User: What surface of the Photobacterium sulfate adenylyltransferase does this minibinder cover?

Target: MWAVRFALLSALLCCSGLHNAIAQAELSSASSLQLSDEEQAIVRRIEQAYTKQAAMRVTAWRQLLKASRQQEELEQLKLVNDFFNQLKFLDDIEIWGREDYWATPLEFLGAGGGDCEEFSIAKYLSLRELGVDDKKLRLIYVKALTLNQFHMVLAYYPTPSAVPLLLDNLTADILQASQRPDLQPIYSFNGSKLWLMKQQGQGQLVGDASRIKHWQSLQQRVLHQQFAKPTRWLDKE

Starting binder: MEEYVPFKYDSAVFAAVMASLLRELGGFNVRFDKEKAEVLLPKKDLKKIADFLHNLFPVKDKGKGIYYEELLQLYEENQ

Structure prediction before any mutation:
Amino acid sequence: MWAVRFALLSALLCCSGLHNAIAQAELSSASSLQLSDEEQAIVRRIEQAYTKQAAMRVTAWRQLLKASRQQEELEQLKLVNDFFNQLKFLDDIEIWGREDYWATPLEFLGAGGGDCEEFSIAKYLSLRELGVDDKKLRLIYVKALTLNQFHMVLAYYPTPSAVPLLLDNLTADILQASQRPDLQPIYSFNGSKLWLMKQQGQGQLVGDASRIKHWQSLQQRVLHQQFAKPTRWLDKE
Amino acid sequence: MEEYVPFKYDSAVFAAVMASLLRELGGFNVRFDKEKAEVLLPKKDLKKIADFLHNLFPVKDKGKGIYYEELLQLYEENQ
């Protein structure tokens, strides 16, 4: 609901240079980082569900998105990547008591840490809210060959046929996929589409992204503003 | 007269967010230099600022603590 509300507002405003000028004027003429009433209400709910530190992390996230809105798309990638890579990297079993839980950005910020899915998904949803076209973004499930582990990264395609840029919680550097031979793609998806990845090319479209149960579950929790509680409370340690 | 120590961020946007966070939520008297992408930190508060940011964003990236280790080093250099 929160992300959907911001996405709908952005869609209404993104088609006009006048709308862009109005947004820039509002940022320059008032506190450009002040949260809306709706955002402040969510921050209060996060404090109640988690901690004061969680509320501060969510506030910083909203401030980052407001400050990033007028930046170029490639700069938005770096800002979002750098922000989320500050969170603690831990397995889901340690935080949620479950191995296969895809936390929402609010749950991720609420807990103060997550695994690769949480990092990649929070970056994806942030960029979508900033207005990056869904066709330019894919979440890619990979085998990380040097770690012998499954992993997830966010891919950004500047053009449909480009070698994508990868946002990865394991490195601060945003590298091209051709610079990451250590990652073997298995499948990828965005808001609507699912691809089986082959050794070469952009993969084979095989259906709707709703076929991924964890993705569907996450979207429902976003829609219904549900906040799971962690089993390990990082802010209290 | 209050002494300030500059702390540089990767971009002016990120510096602005961090300055706002430190001022509004941390209660620190910081200043922001957009041109240099720097937050001017009161020397007397360096340890407190480092602790505040660490509590929000625990540093355990693989030896590249985004800002906590650099802030702690800055504190030690200004003892």

Advisor: It covers a mostly helical face, roughly target Q53 to L87, where hydrophobic side chains lie among polar and charged ones. All structures and binding effects here come from computation, not experiment.

User: Binder L25, in the first helix, touches target M56 and T59. Claim: L25→Q binds better than the starting design. Agree or disagree?

Advisor: Agree, it is predicted to bind better and becomes the parent sequence. Q25 keeps M56 but leaves T59, and binder F14 gains target D82. A polar side chain may suit a partly exposed spot, though the contacts offer no clear explanation.

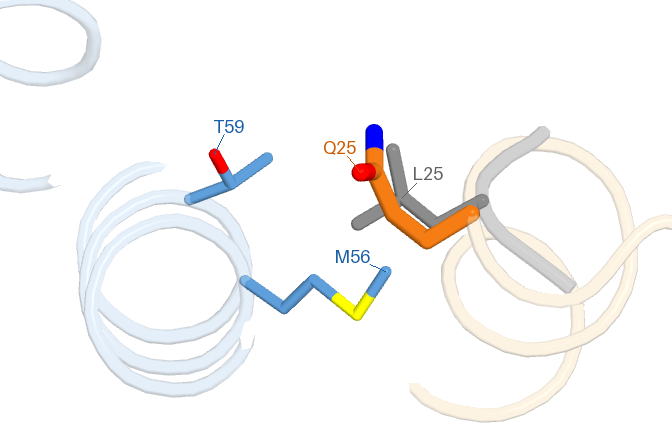
L25→Q near target M56 and T59, with the old side chain gray, the new one orange and target residues blue. Throughout, dashed lines are the polar contacts of just the one model drawn; the text follows the consensus of the predictions, so the two can differ.

User: Binder L21 touches target A60, loop residue F57 lies against target R57, F83, Q86 and L87, and K60 has no lasting contact. True or false: L21→I, F57→W and K60→E together boost affinity.

Advisor: False; predicted affinity falls sharply. I21 keeps A60 and E60 stays free, but W57 loses target R57, the binder shifts, and its L56 leaves target Q53. Tryptophan may be too bulky, though it isn't isolated here.

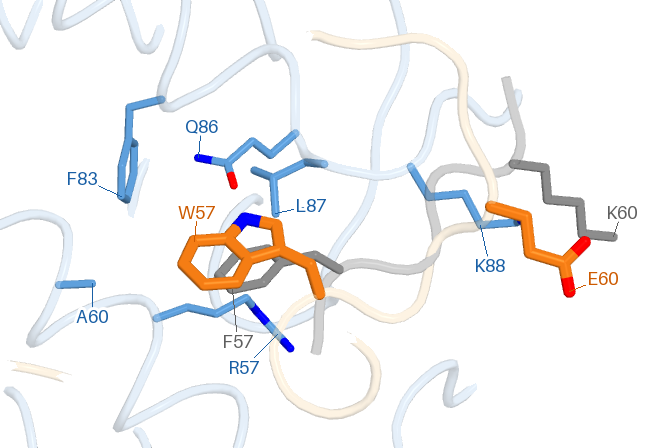
F57→W and K60→E with target R57, A60, F83, Q86, L87 and K88.

User: Does F57→E alone, replacing that ring beside target F83 and L87, bind more tightly or more loosely than the parent sequence?

Advisor: Far more loosely in the prediction, with no reliable placement on the target. A carboxylate probably cannot replace an aromatic ring against hydrophobic side chains, even with target R57 nearby.

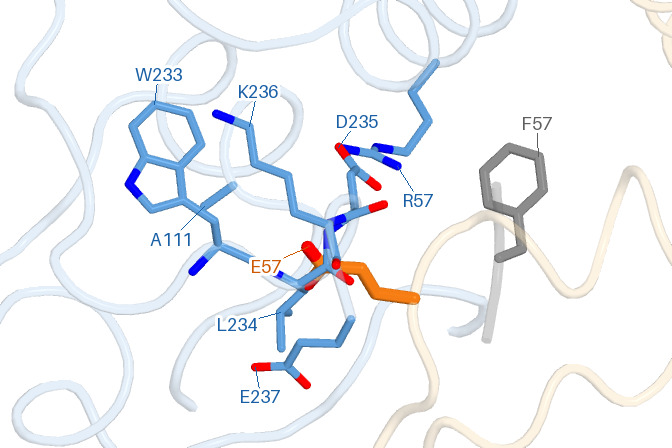
F57→E overlaid on the parent sequence's pose, with target R57, A111 and W233 through E237.

User: Binder L56, in the second helix, touches target Q53 and M56 and makes a backbone hydrogen bond to target R57. Explain what L56→E does.

Advisor: It severely impairs predicted binding, leaving the binding mode uncertain. Burying a charge against methionine is probably costly.

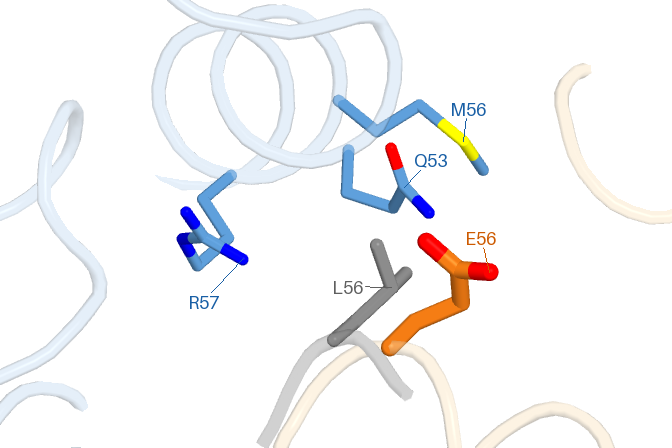
L56→E with target Q53, M56 and R57.

User: In the binder's first helix, V13 touches target A67, Q71 and L79, and F14 touches L64, L79, D82 and F83. Its loop residue D61 has no stable partner. I'm considering ordering V13→I, F14→M and D61→F together. Better or worse?

Advisor: Better; predicted binding improves, and this becomes the parent sequence. I13 keeps the same neighbors, M14 retains only L64 and L79, and F61 reaches target N85 and A172. Binder V59 gains a backbone-to-backbone hydrogen bond with target Q86, while L56 loses its bond to R57. A wider interface may help, but no single mutation can take the credit.

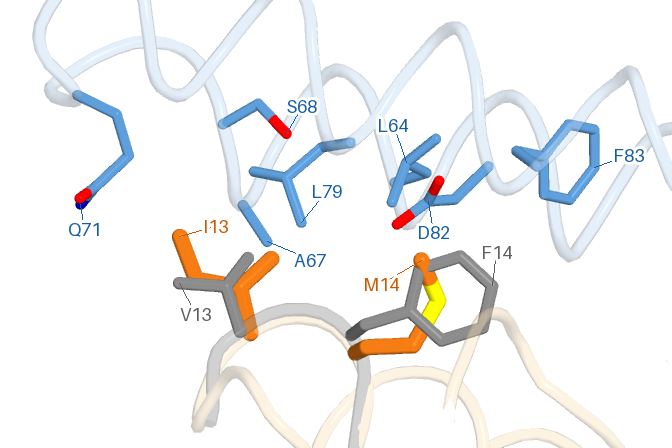
V13→I and F14→M with target L64, A67, Q71, L79, D82 and F83.

User: Binder V17 touches target A60, Q63 and L64, L21 grazes M56 and Q63, and loop residue K64 rests on A172, near the like-charged target K78. Claim: V17→E, L21→N and K64→G together beat the parent sequence. Agree?

Advisor: Disagree; predicted binding is far worse, with no trustworthy arrangement of the complex. The helix face turns polar, which plausibly clashes with hydrophobic target A60 and L64, and glycine may loosen the loop.

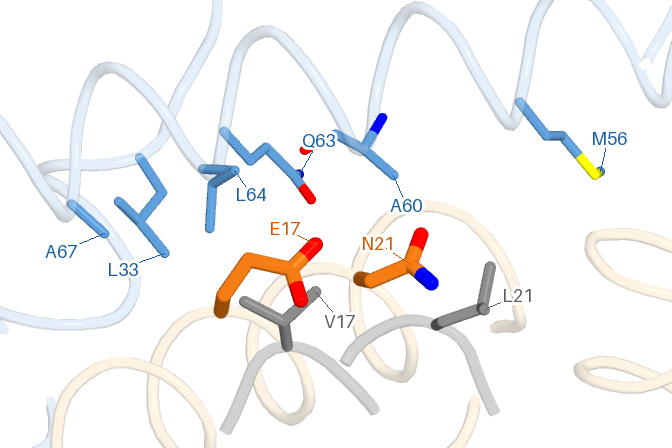
V17→E and L21→N with target L33, M56, A60, Q63, L64 and A67.

User: Binder Q25 touches target M56, L56 touches Q53, M56 and R57, and loop residue Y67 has a backbone hydrogen bond to Q86. True or false: combining Q25→F, L56→E and Y67→N raises affinity.

Advisor: False; computed affinity drops steeply, and the binder's position is unresolved. L56→E does similar damage alone, so it could account for this.

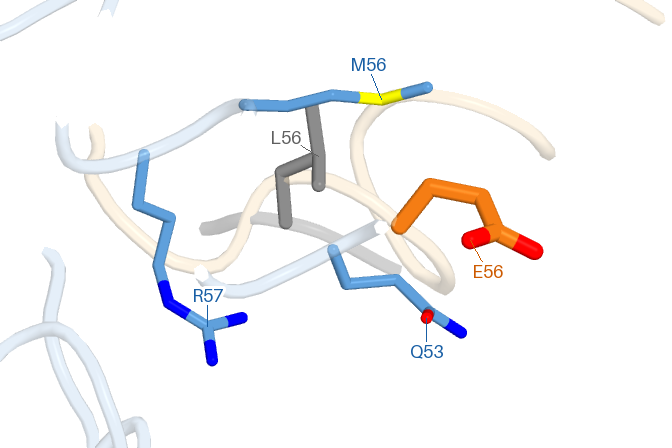
L56→E overlaid on the parent sequence's pose, with target Q53, M56 and R57.

User: Binder S20, in the first helix, hydrogen-bonds to target Q63. Binder V59 and Y67 both make backbone bonds to Q86, which V59 also leans on. Is S20→E with V59→H and Y67→S tighter or looser?

Advisor: Neither; it is predicted to bind about as well, so the parent sequence stays. E20 trades Q63 for target L33, H59 keeps Q86 and bonds to N85's backbone, and S67 disengages. Binder M14, N55 and P58 pick up target F83, Q53 and K88, respectively. Gains and losses may cancel.

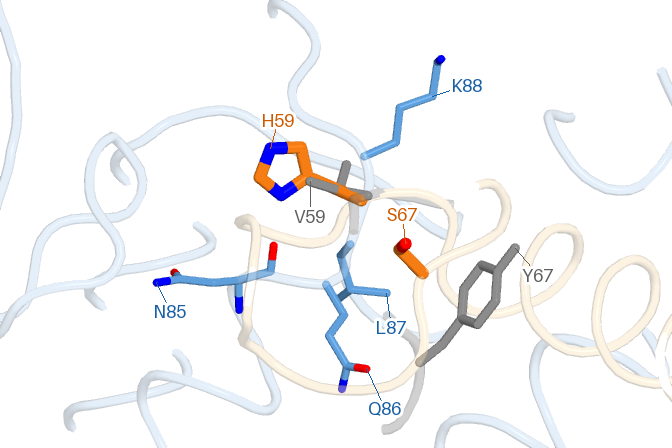
V59→H and Y67→S with target N85, Q86, L87 and K88.

User: Binder Q25 touches target M56, loop residue P58 brushes Q86 and K88, and Y67 bonds to Q86. Explain what Q25→H, P58→N and Y67→S do together.

Advisor: They impair predicted binding. H25 keeps M56, N58 meets K88, and S67 lets go. Binder D10 and M14 gain packing, but V59 loses its Q86 bond and K64 leaves target A172. Without proline, the loop may be less well held.

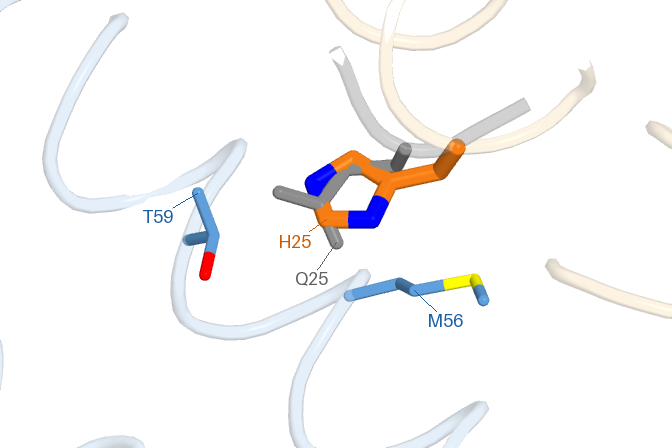
Q25→H with target M56 and T59.

User: Binder V17 touches target A60, Q63 and L64, N55 in the second helix skims R57 and D235, and V59 holds Q86. If I order V17→Q, N55→K and V59→N together, should I expect better or worse?

Advisor: Much worse predicted binding. Q17 keeps only L64, which binder M14 loses. K55 remains marginal, while N59 keeps Q86 and bonds to N85's backbone. I suspect position 17, since both variants with a polar residue there fare badly, though neither isolates it.

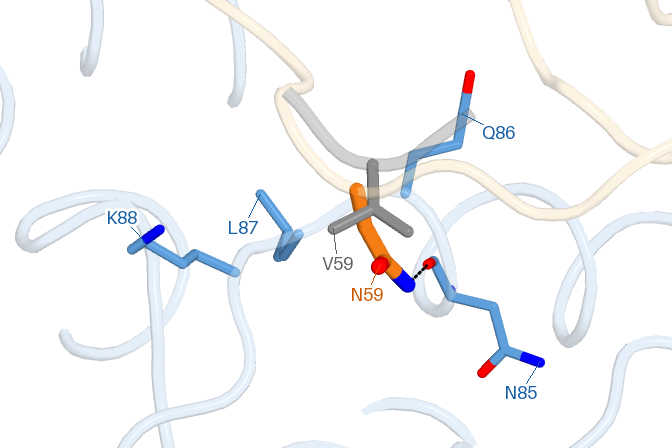
V59→N with target N85, Q86, L87 and K88.

User: Binder I13 touches target A67, Q71 and L79, L56 touches Q53, M56 and R57, and Y67 bonds to Q86. Claim: I13→L with L56→V and Y67→N is a better binder. Agree?

Advisor: Disagree; it is computed to be far worse. L13 keeps its neighbors and N67 detaches. V56 touches M56 and makes a backbone bond to R57 but loses Q53. Valine may be too short, although the other mutations could contribute.

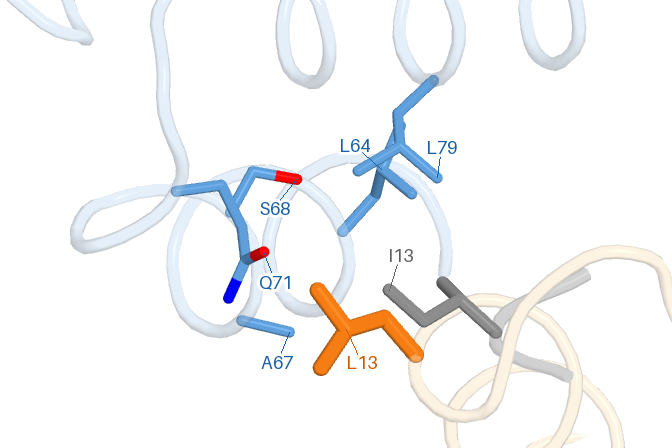
I13→L with target L64, A67, S68, Q71 and L79.

User: Binder K64 rests on target A172, close to the positive K78. True or false: K64→R boosts affinity.

Advisor: False; predicted affinity goes down. Yet R64 keeps A172, hydrogen-bonds to its backbone and forms a salt bridge with target D82. These contacts don't explain the loss, and they show that extra polar bonds need not help.

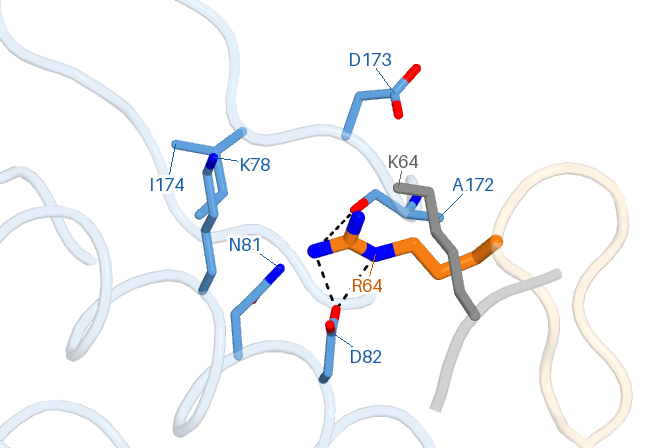
K64→R with target K78, N81, D82, A172, D173 and I174.

User: Binder L56 sits against target Q53, M56 and R57. Does L56→F bind more tightly or more loosely?

Advisor: Much more loosely by prediction, with no dependable docking. Phenylalanine is hydrophobic too, so this site probably requires leucine's size and shape as well.

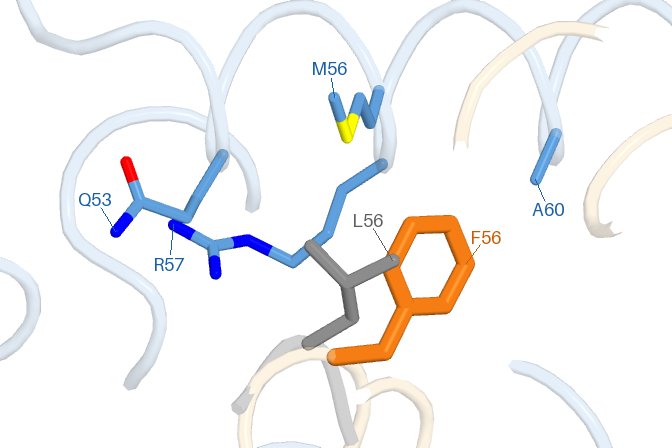
L56→F overlaid on the parent sequence's pose, with target Q53, M56, R57 and A60.

User: Binder loop residue D10 forms a salt bridge with target K78, E24 in the first helix has no regular partner, and F61 touches target N85 and A172. Explain the effect of D10→W, E24→I and F61→W together.

Advisor: They weaken modelled binding. W10 lies against target K78, L79 and D82 and hydrogen-bonds to D82, while I24 stays free. W61 keeps N85, bonds to its backbone and trades A172 for T171. The added packing may not repay the lost salt bridge.

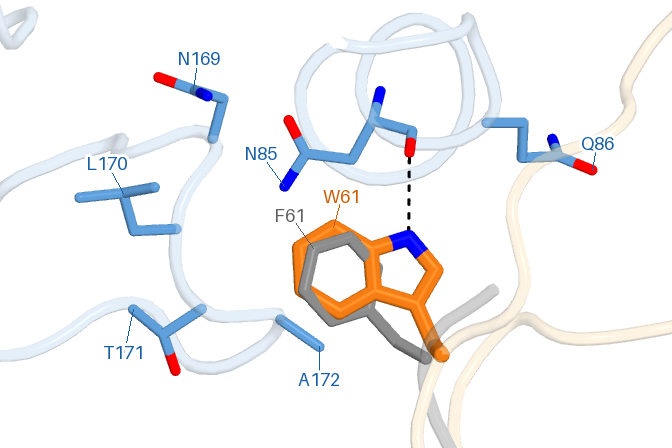
F61→W with target N85, Q86 and N169 through A172.

User: What about ordering D10→Q alone, changing the partner of target K78? Better or worse?

Advisor: Worse; predicted binding drops. Q10 only grazes target D82, and the salt bridge is gone. Binder K64 is no longer near K78, but any relief from repulsion seems insufficient. The negative charge at position 10 probably matters.

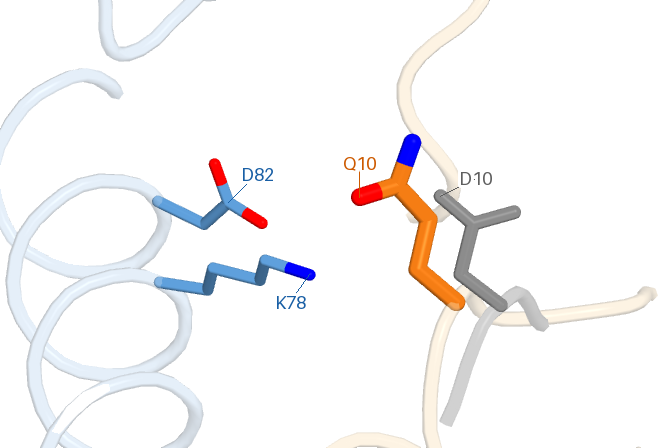
D10→Q with target K78 and D82.

User: Binder I13 touches target A67, Q71 and L79, F52 in the second helix touches M56, and Y67 bonds to Q86. Claim: I13→T, F52→Y and Y67→H together improve on the parent sequence. Agree?

Advisor: Disagree; predicted binding is far worse. T13 keeps A67 and L79 and hydrogen-bonds to Q71, Y52 keeps M56, and H67 disengages. Binder Q25 gains target T59, but V17 loses A60 and L56 loses R57. New hydroxyls may unsettle the hydrophobic packing, though the cause isn't isolated.

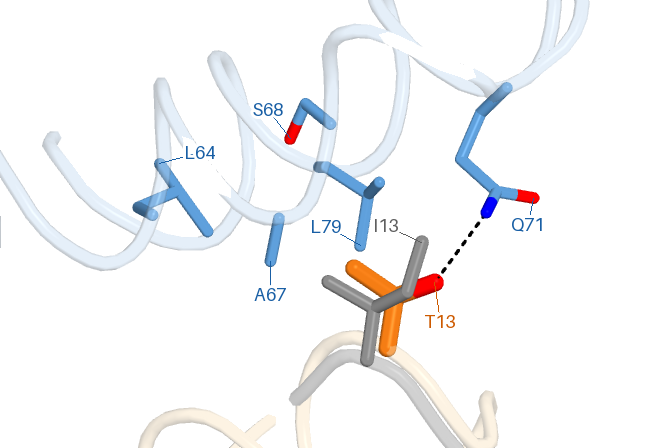
I13→T with target L64, A67, S68, Q71 and L79.

User: Binder F57 lies against target R57, F83, Q86 and L87. True or false: F57→L increases affinity.

Advisor: False; computed affinity falls a long way. L57 keeps target R57 and Q86 but loses F83 and L87, and binder M14 loses target L64. Leucine seems too small to span this site.

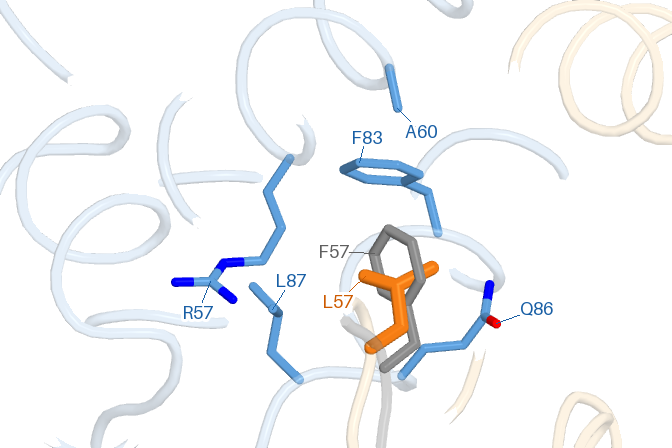
F57→L with target R57, A60, F83, Q86 and L87.

User: Binder D10 pairs with target K78, F57 sits by F83 and L87, and F61 touches N85 and A172. Is D10→L with F57→M and F61→Y tighter or looser?

Advisor: Far looser in the prediction, with no credible bound arrangement. It removes both the charge at position 10 and the ring at 57, each apparently valuable, so the effect of Y61 is unknown.

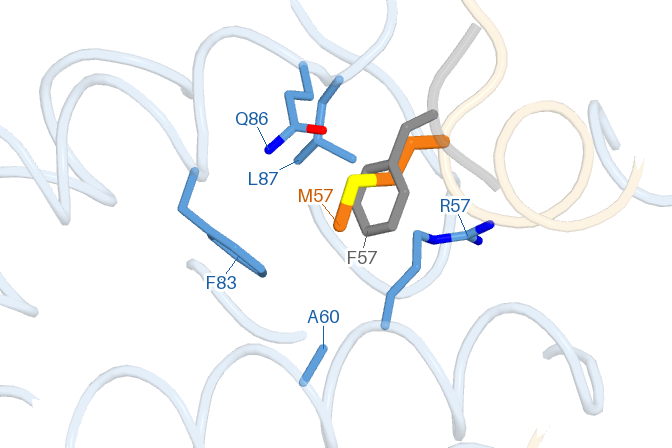
F57→M with target R57, A60, F83, Q86 and L87.

User: Which design comes out best overall?

Advisor: The one carrying V13→I, F14→M, L25→Q and D61→F. It is predicted to bind far better than the start, with a confidently modelled interface.

Its sequence: MEEYVPFKYDSAIMAAVMASLLREQGGFNVRFDKEKAEVLLPKKDLKKIADFLHNLFPVKFKGKGIYYEELLQLYEENQ

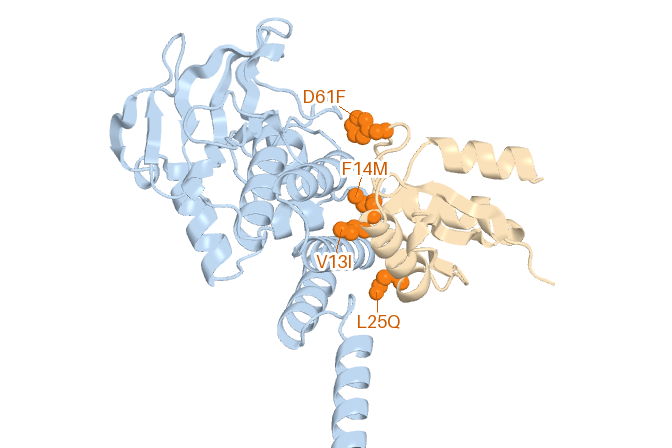
The final complex, with the target pale blue, the binder pale orange and side chains that differ from the start as orange spheres.

User: What does this target want from a binder?

Advisor: The predictions favor phenylalanine at binder position 57, against target F83 and L87, and leucine at 56, against target M56. Every variant replacing either fares far worse. They also favor aspartate at 10 opposite target K78, lysine over arginine at 64, and glutamine over leucine at 25.

With less certainty, since these positions change only in groups, they favor hydrophobic binder residues at 13, 14 and 17 along target A60, L64, A67 and L79, phenylalanine at 61 near target N85 and A172, and a loop making backbone bonds to target Q86. They argue against putting charges into the hydrophobic contacts, resizing binder residues 56 and 57, or choosing a mutation merely because it adds contacts.